# Nanobody substitutions against a MerR family transcriptional regulator

The target is a MerR family transcriptional regulator from Rhizobiaceae: MDDAARLNADRTSEPKALHSARKMPQIGLPDRLPPEPLTIADMAELFGVTHRTLHFYEEKGLISSERAGAMRVYGHDDVTRMAVVSACREGGMPVAVIQDMLGAMDEAATPEQADAIFRDTLVSCKRELTAGISTIRRQMQQIENLLNQVVPDHPAADETHPALTEREIQCLKMMADGLSIERIAAAFAITPLEADALEKDVIARLGAANRSQSIAKALIAGLISD

The starting nanobody, numbered sequentially along its chain, is: QVQLVESGGGLVQAGGSLTLSCVASGRISSSDVMGWFRQAPGKEREFVAAIIEKYGITNYADSVKGRFTISRDDAKNTVYLQMNSLKPEETAVYYCAAQHLLFLVGLAKGYGYWGQGTQVTVSS

The two are predicted to dock like this:
């Protein structure tokens, strides 16, 4: 009895690498990861990125690798960390912000503190993106006001209200939340090429030049809400 | 950390109906994907249905369209699968799965959180 308890205690006090892995959120990983060690090609395929992107992230300290001879190799803890990095980059988070976040998370005393740092960083980034949309909306309203002065019978900012399909409205809502083409494609179970075409169609139907302008026009038109 | 617990499986006659439930605990939001998969003996796990409540998106495997309905109660963190007009070939273990939308790779794979499964047996 006492020997089994001591052996169990010894096992539960084992390595700091296990504790480090617990500080990273377990986000977006399949049930089974490829067996260790992973090559750079395995990492690139797993995350849908180029080798150059992985080199850049390593250069910036976002991920790390070990060496097997001349080859870079990665463990499952590295995959977990890269999943966080990849998701943050897809959300538009600057590399410098990710560096600061990961540094603070690495120094956190508990997994709960690391989770709080991650959550707070995401909330802050969302707030900045929301403010950017508000700015574009105001700019577009000013231009509409100018158009009314120059062409007083300017038709149809309100009449540029083509009946968007339910799918187009769903796409627009995801665009407004800042989701990437890859996430929109996944949500609709379509290819990224098809999702890109759908987004371009939505942008064009709103008479916008880009995603941000289309969101602002949609908010003004009442097609989506804040 | 998300944990998923399925319930509602059992034995039902062909043509009958059954409702599966899956309660999620932990940090999951209405924008996250929740879905159902199934695995018959000797076969690979296959996609059945998925929902992203925030965007009103549902998706179904072709084999179940029109007969199965997925829904979600965000207040209870519970996803439901209403299965009508059940066929004997739909005998399987049904699994609840979840994934944060930012990490979703596809509706048929890449889910990070899985339940233990509930058995559905459809007798002829």
């Amino acid at each position: 009895m006492d020997d089994a308890a001591r052996l169990n205690a010894d096992r539960t006090s084992e390595p700091k690498a296990l504790h480090s892995a617990r500080k990273m959120p377990q986000i977006g990983l399949p049930d089974r990861l490829p067996p260790e060690p992973l090559t750079i090609a395995d990492m690139a395929e797993l995350f849908g990125v180029t080798h150059r992107t992985l080199h850049f992230y390593e250069e910036k300290g976002l991920i790390s690798s070990e060496r097997a001879g001349a080859m870079r190799v990665y463990g499952h803890d590295d995959v977990t960390r890269m999943a966080v990095v990849s998701a943050c980059r897809e959300g538009g988070m600057p590399v410098a912000v990710i560096q600061d976040m990961l540094g603070a998370m690495d120094e956190a005393a508990t997994p709960e503190q690391a989770d709080a740092i991650f959550r707070d960083t995401l909330v802050s980034c969302k707030r900045e993106l929301t403010a950017g949309i508000s700015t574009i909306r105001r700019q577009m309203q000013q231009i509409e006001n100018l158009l009314n002065q120059v062409v007083p019978d300017h038709p149809a900012a309100d009449e540029t209200h083509p009946a968007l399909t339910e799918r187009e409205i769903q796409c627009l809502k995801m665009m407004a939340d800042g989701l990437s083409i890859e996430r929109i494609a996944a949500a609709f179970a379509i290819t990224p090429l098809e999702a890109d075409a759908l987004e371009k169609d939505v942008i064009a139907r709103l008479g916008a030049a880009n995603r941000s302008q289309s969101i602002a026009k949609a908010l003004i038109a009442g097609l989506i809400s804040d | 950390q998300v944990q998923l617990v399925e319930s509602g499986g059992g034995l039902v006659q062909a043509g009958g109906s059954l409702t599966l439930s899956c309660v999620a605990s932990g940090r999951i939001s209405s924008s996250d994907v929740m879905g159902w998969f199934r695995q018959a003996p000797g076969k690979e796990r296959e996609f059945v249905a998925a929902i992203i409540e925030k965007y009103g998106i549902t998706n179904y495997a072709d084999s179940v369209k029109g007969r199965f309905t997925i829904s979600r109660d965000d207040a209870k963190n519970t996803v439901y699968l209403q299965m009508n007009s059940l066929k004997p070939e739909e005998t399987a273990v049904y699994y609840c799965a979840a994934q944060h939308l930012l990490f979703l790779v596809g509706l048929a794979k890449g889910y990070g959180y899985w339940g233990q499964g509930t058995q559905v047996t459809v007798s002829s």

All structures and outcomes described here are predictions from a structural model and have not been verified by experiment.

## The CDR3 base and the CDR2 loop

The first candidate carries Y113K, at the end of CDR3, and is computed to be favorable relative to the starting design. Neither tyrosine nor lysine holds a steady contact with the target, but the pose shifts. Binder N59 gains a hydrogen bond to target R167 and packs against target F188, while binder L101 meets target A186. Backbone hydrogen bonds from binder Y55 to target Q170 and from binder L102 to target R183 are lost. The benefit is probably indirect, arising from how the nanobody sits. Y113K is carried forward.

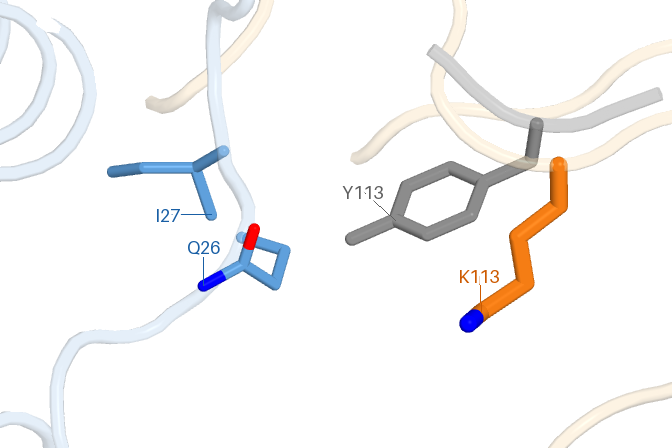
Y113K near target Q26 and I27, with the old side chain in gray, the new one in orange and target residues in blue. Here and below, any dashes link polar atoms that lie close in one sampled model; the description keeps to bonds found in a majority of the models.

G56A, in CDR2, is computed to be neutral against the best design so far. The pose moves, yet alanine keeps the backbone hydrogen bond that glycine makes to target Q170. A main-chain interaction needs no particular side chain, which may be why the added methyl group makes little difference. Glycine is retained.

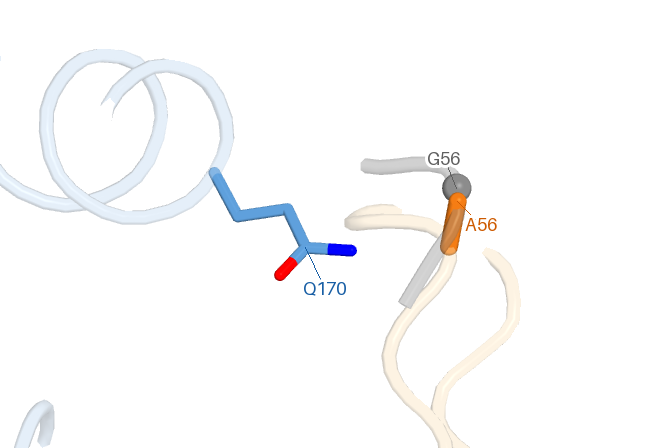
G56A beside target Q170.

The next candidate, I52P in CDR2, is computed to be strongly unfavorable. Isoleucine rests against target A187, whereas the proline variant cannot be placed on the target with confidence. Proline removes a backbone NH and restricts the main chain, so it may distort the start of the loop. The substitution is discarded.

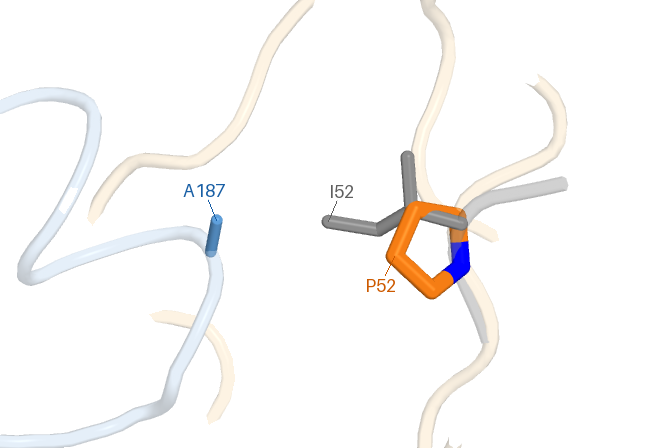
I52P near target A187, with the variant laid onto the earlier design's pose.

Combining I52F with F103V in CDR3 is computed to be highly unfavorable. Binder F52 still lies against target A187, but position 103 exchanges packing on target I27 for a marginal contact with target R183. In the shifted pose, binder L102 recovers its backbone hydrogen bond to target R183, while binder N59 loses target R167 and F188 and binder L101 leaves target A186. The cost cannot be assigned to either substitution alone, and neither is kept.

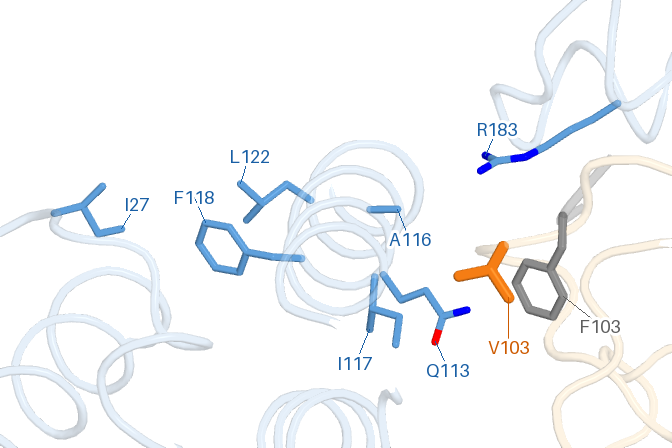
F103V with target I27, Q113, A116, I117, F118, L122 and R183.

## CDR3 along target residues 183 to 190

G106T is computed to be favorable. Glycine has no persistent target contact, and threonine only grazes target A189, in a loop. The pose changes, with binder N59 releasing target R167 and F188 and binder L104 losing its backbone hydrogen bond to target R183. These contacts do not explain the gain, although a β-branched residue in place of glycine could make CDR3 less flexible. This candidate becomes the best design so far.

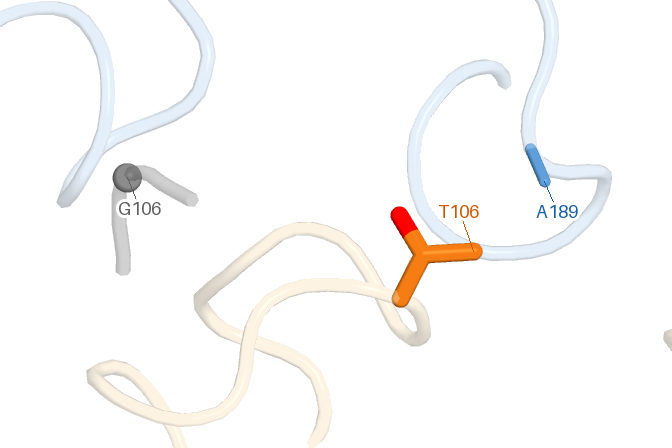
G106T beside target A189, with the old binder laid onto the new pose.

For V105A together with G112A, both in CDR3, the computed effect is unfavorable. Binder V105 lightly touches target A186, A187 and A189, whereas A105 forms a main-chain hydrogen bond with target A186. Binder G112 brushes target P30 and D31, whereas A112 packs against the former and hydrogen-bonds, backbone to backbone, with the latter. The new contacts do not account for the decline. Losing valine's nonpolar bulk or glycine's backbone freedom might, but the pair does not separate these possibilities. Both are set aside.

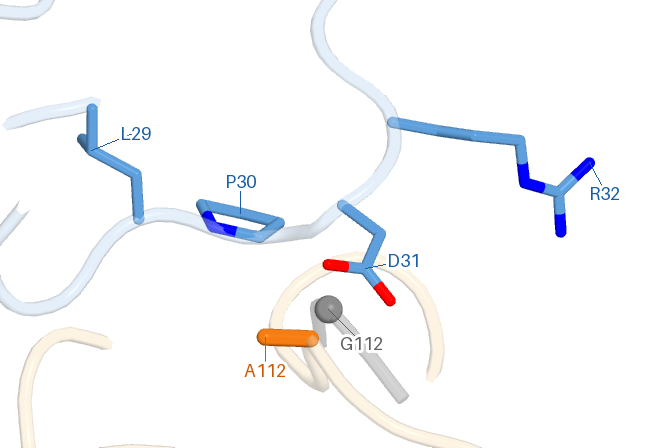
G112A with target L29, P30, D31 and R32.

A candidate with the adjacent CDR3 substitutions F103H and L104P is computed to be favorable. In the preceding design, binder F103 packs against target L46 and F47, and binder L104 against target A186. Histidine and proline each only skim target A186, while binder V105 now packs on target A187. Proline may favor a loop shape that presents this valine to the helix, and histidine is easier to leave in solvent than phenylalanine. Neither can be credited individually, and both are carried forward.

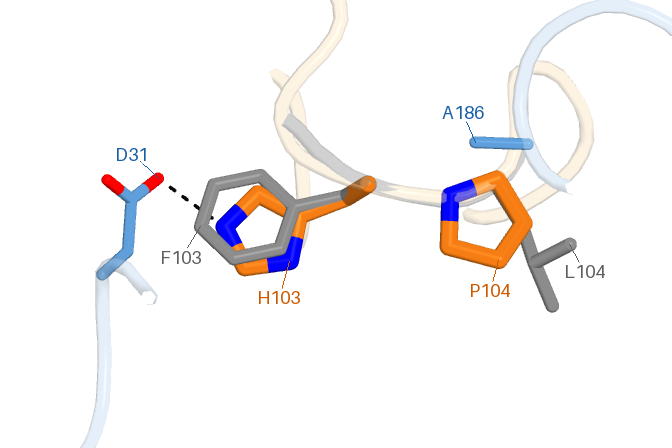
F103H and L104P with target D31 and A186, the old binder laid onto the new pose.

K54Y in CDR2, paired with P104W, is computed to be strongly unfavorable. The salt bridge between binder K54 and target D177 gives way to a hydrogen bond from uncharged tyrosine. Tryptophan, much larger than proline, spreads over target A185, A186, A189 and I190. The pose shifts, binder L101 loses its backbone hydrogen bond to target R183, and binder V105 loses both its main-chain bond with target A186 and its packing on target A187. The lost charge pair, the displaced CDR3 or both could be responsible. The pair is rejected.

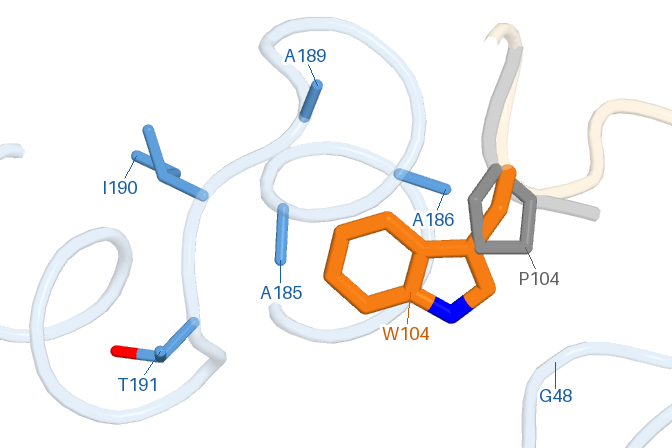
P104W with target G48, A185, A186, A189, I190 and T191, the old binder laid onto the new pose.

## CDR2 against the target helices

On its own, the CDR2 substitution I57F is computed to be highly unfavorable. Phenylalanine contacts the same target residues as isoleucine: Q170, M174, A187 and F188. Binder T106 gains packing on target A189, but binder I52 is separated from target A187. The ring may be too large or too flat for this largely nonpolar patch, reaching it at a neighbor's expense. Isoleucine stays.

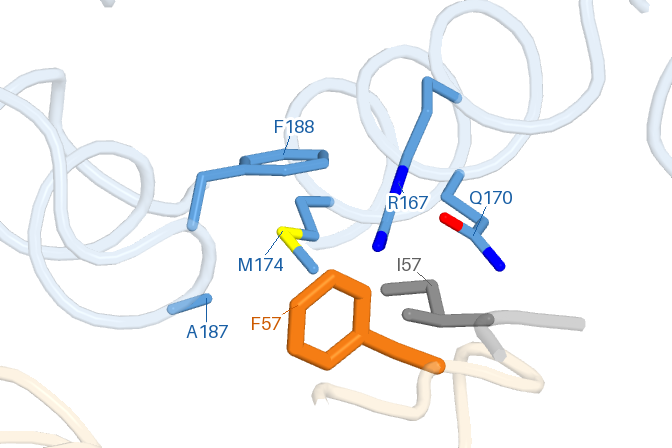
I57F with target R167, Q170, M174, A187 and F188.

With Y55V, also in CDR2, the computed outcome is strongly unfavorable. Binder Y55 lies against target K173, M174, D177 and L179 and hydrogen-bonds to target D177. The valine variant yields no reliable pose. Valine has neither the reach of the ring nor a hydroxyl group, which suggests that tyrosine anchors the loop through combined packing and polar contact. Y55 is kept.

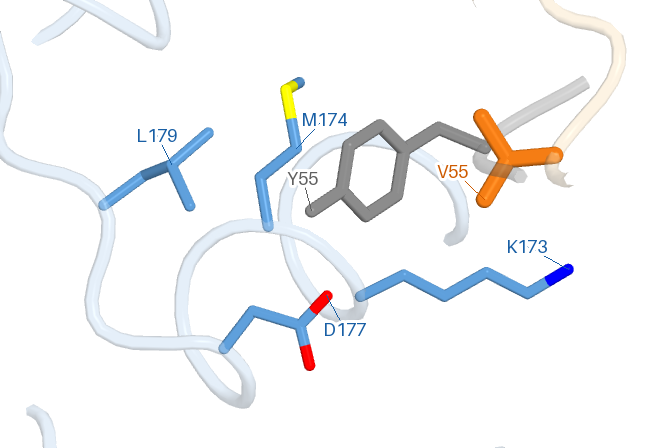
Y55V with target K173, M174, D177 and L179, the variant laid onto the earlier design's pose.

I52F joined to N59M, both in CDR2, is computed to be very unfavorable. Binder F52 maintains contact with target A187. Methionine at 59 packs against target F188, but cannot reproduce asparagine's hydrogen bond to the backbone of target A187. Binder P104 settles onto target A186, while binder I57 and V105 both lose target A187. The phenylalanine may crowd these neighbors, though the lost hydrogen bond could matter as much. Neither substitution is adopted.

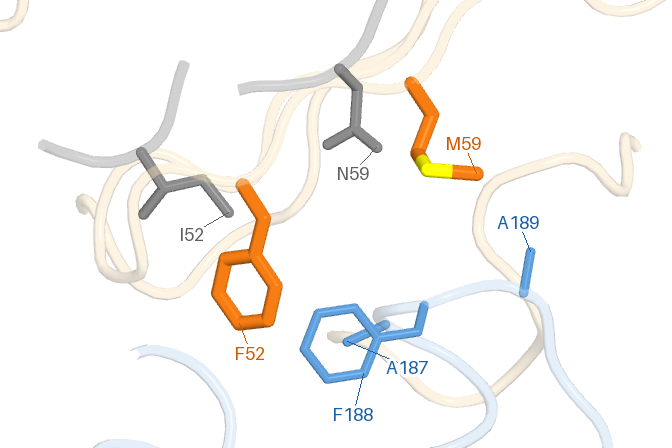
N59M and I52F with target A187, F188 and A189.

## CDR3 and CDR2 around target R183 to F188

The single substitution P104A is computed to be strongly unfavorable. Proline makes only glancing contact with target A186, while alanine forms a backbone hydrogen bond to target R183. The pose shifts and binder L107 moves onto target A186 and A187. Binder L101 loses those same residues, and binder V105 loses its main-chain bond with target A186. Proline therefore seems to contribute by shaping the loop more than by touching the target, and it is retained.

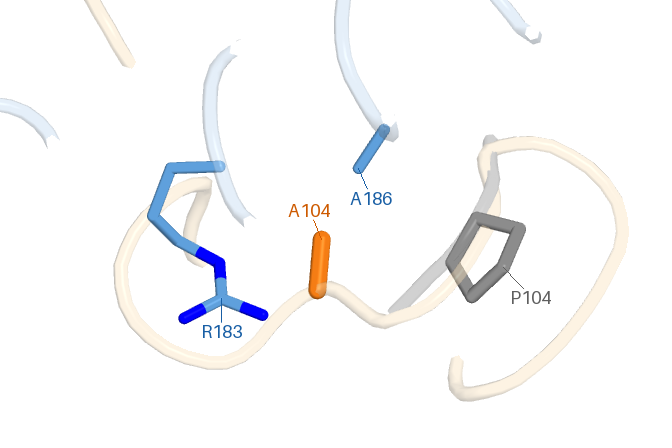
P104A with target R183 and A186, the old binder laid onto the new pose.

L102F, in CDR3, is computed to leave the design essentially unchanged. Leucine just reaches target R183, and phenylalanine packs against it. Aromatic rings often pair well with arginine, but the closer contact brings no evident advantage here, perhaps because the site is exposed. The best design so far keeps L102.

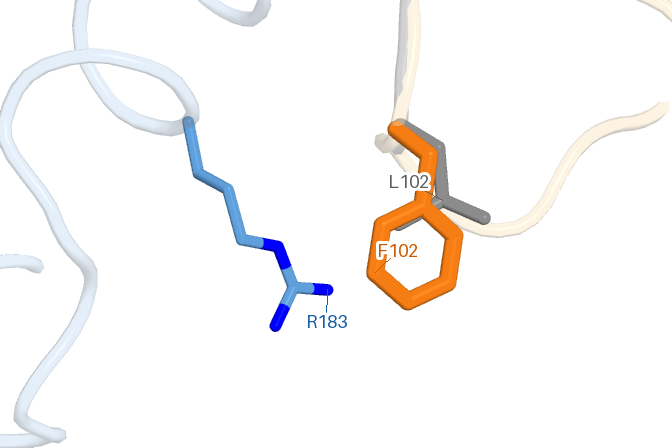
L102F beside target R183, with the old binder laid onto the new pose.

When I57F is combined with P104D, the candidate is computed to be unfavorable. Binder F57 again covers target Q170, M174, A187 and F188, and binder I52 again loses target A187. Position 104 trades a light touch on target A186 for packing on target A189, and binder K54 adds packing against target D177. The penalty is milder than for I57F alone, so aspartate may compensate in part, but it is not examined by itself. Both substitutions are discarded.

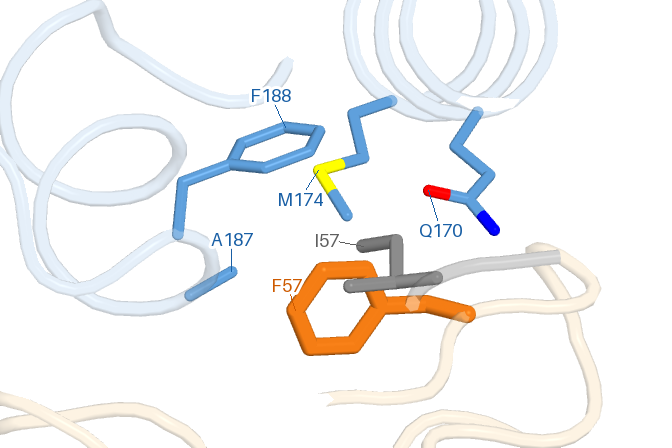
I57F with target Q170, M174, A187 and F188.

## The resulting design

The best design overall carries F103H, L104P, G106T and Y113K. It is computed to be much more favorable than the starting nanobody, and its interface is predicted with confidence.

Its sequence is: QVQLVESGGGLVQAGGSLTLSCVASGRISSSDVMGWFRQAPGKEREFVAAIIEKYGITNYADSVKGRFTISRDDAKNTVYLQMNSLKPEETAVYYCAAQHLLHPVTLAKGYGKWGQGTQVTVSS

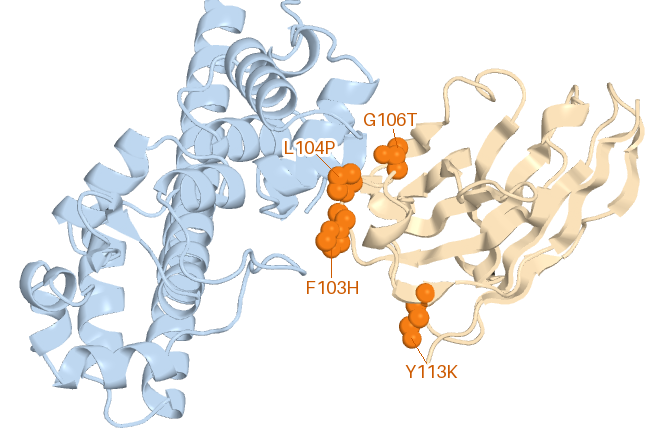
The whole complex, with the target in pale blue, the binder in pale orange and the side chains that differ from the start as orange spheres.

## What the target asks of a binder

The predictions favor a binder that covers the mostly helical surface from target Q170 to F188, with CDR2 supplying most of the side-chain contacts. Binder Y55 provides an aromatic ring and a hydroxyl for the patch around target M174 and D177, and binder K54 offers that aspartate a positive charge. Branched aliphatic residues suit binder positions 52 and 57, next to target A187. Binder N59 hydrogen-bonds to the backbone of target A187, and glycine or alanine at binder position 56 preserves the main-chain bond to target Q170.

In CDR3, nonpolar L101 and V105 lie on the small side chains around target A186 and A187 and make backbone hydrogen bonds to target R183 and A186, respectively. The favored substitutions at binder positions 103, 104, 106 and 113 make little direct contact and probably act through loop shape or pose. Binder position 102 accepts leucine or phenylalanine.

The predictions argue against proline at binder position 52, valine at 55, phenylalanine at 57 and alanine in place of P104. F52, Y54, M59 and W104 appear only in unfavorable pairs, so the case against each is less certain. New contacts alone are a poor guide, particularly when they displace the binder residues gathered around target A186 and A187.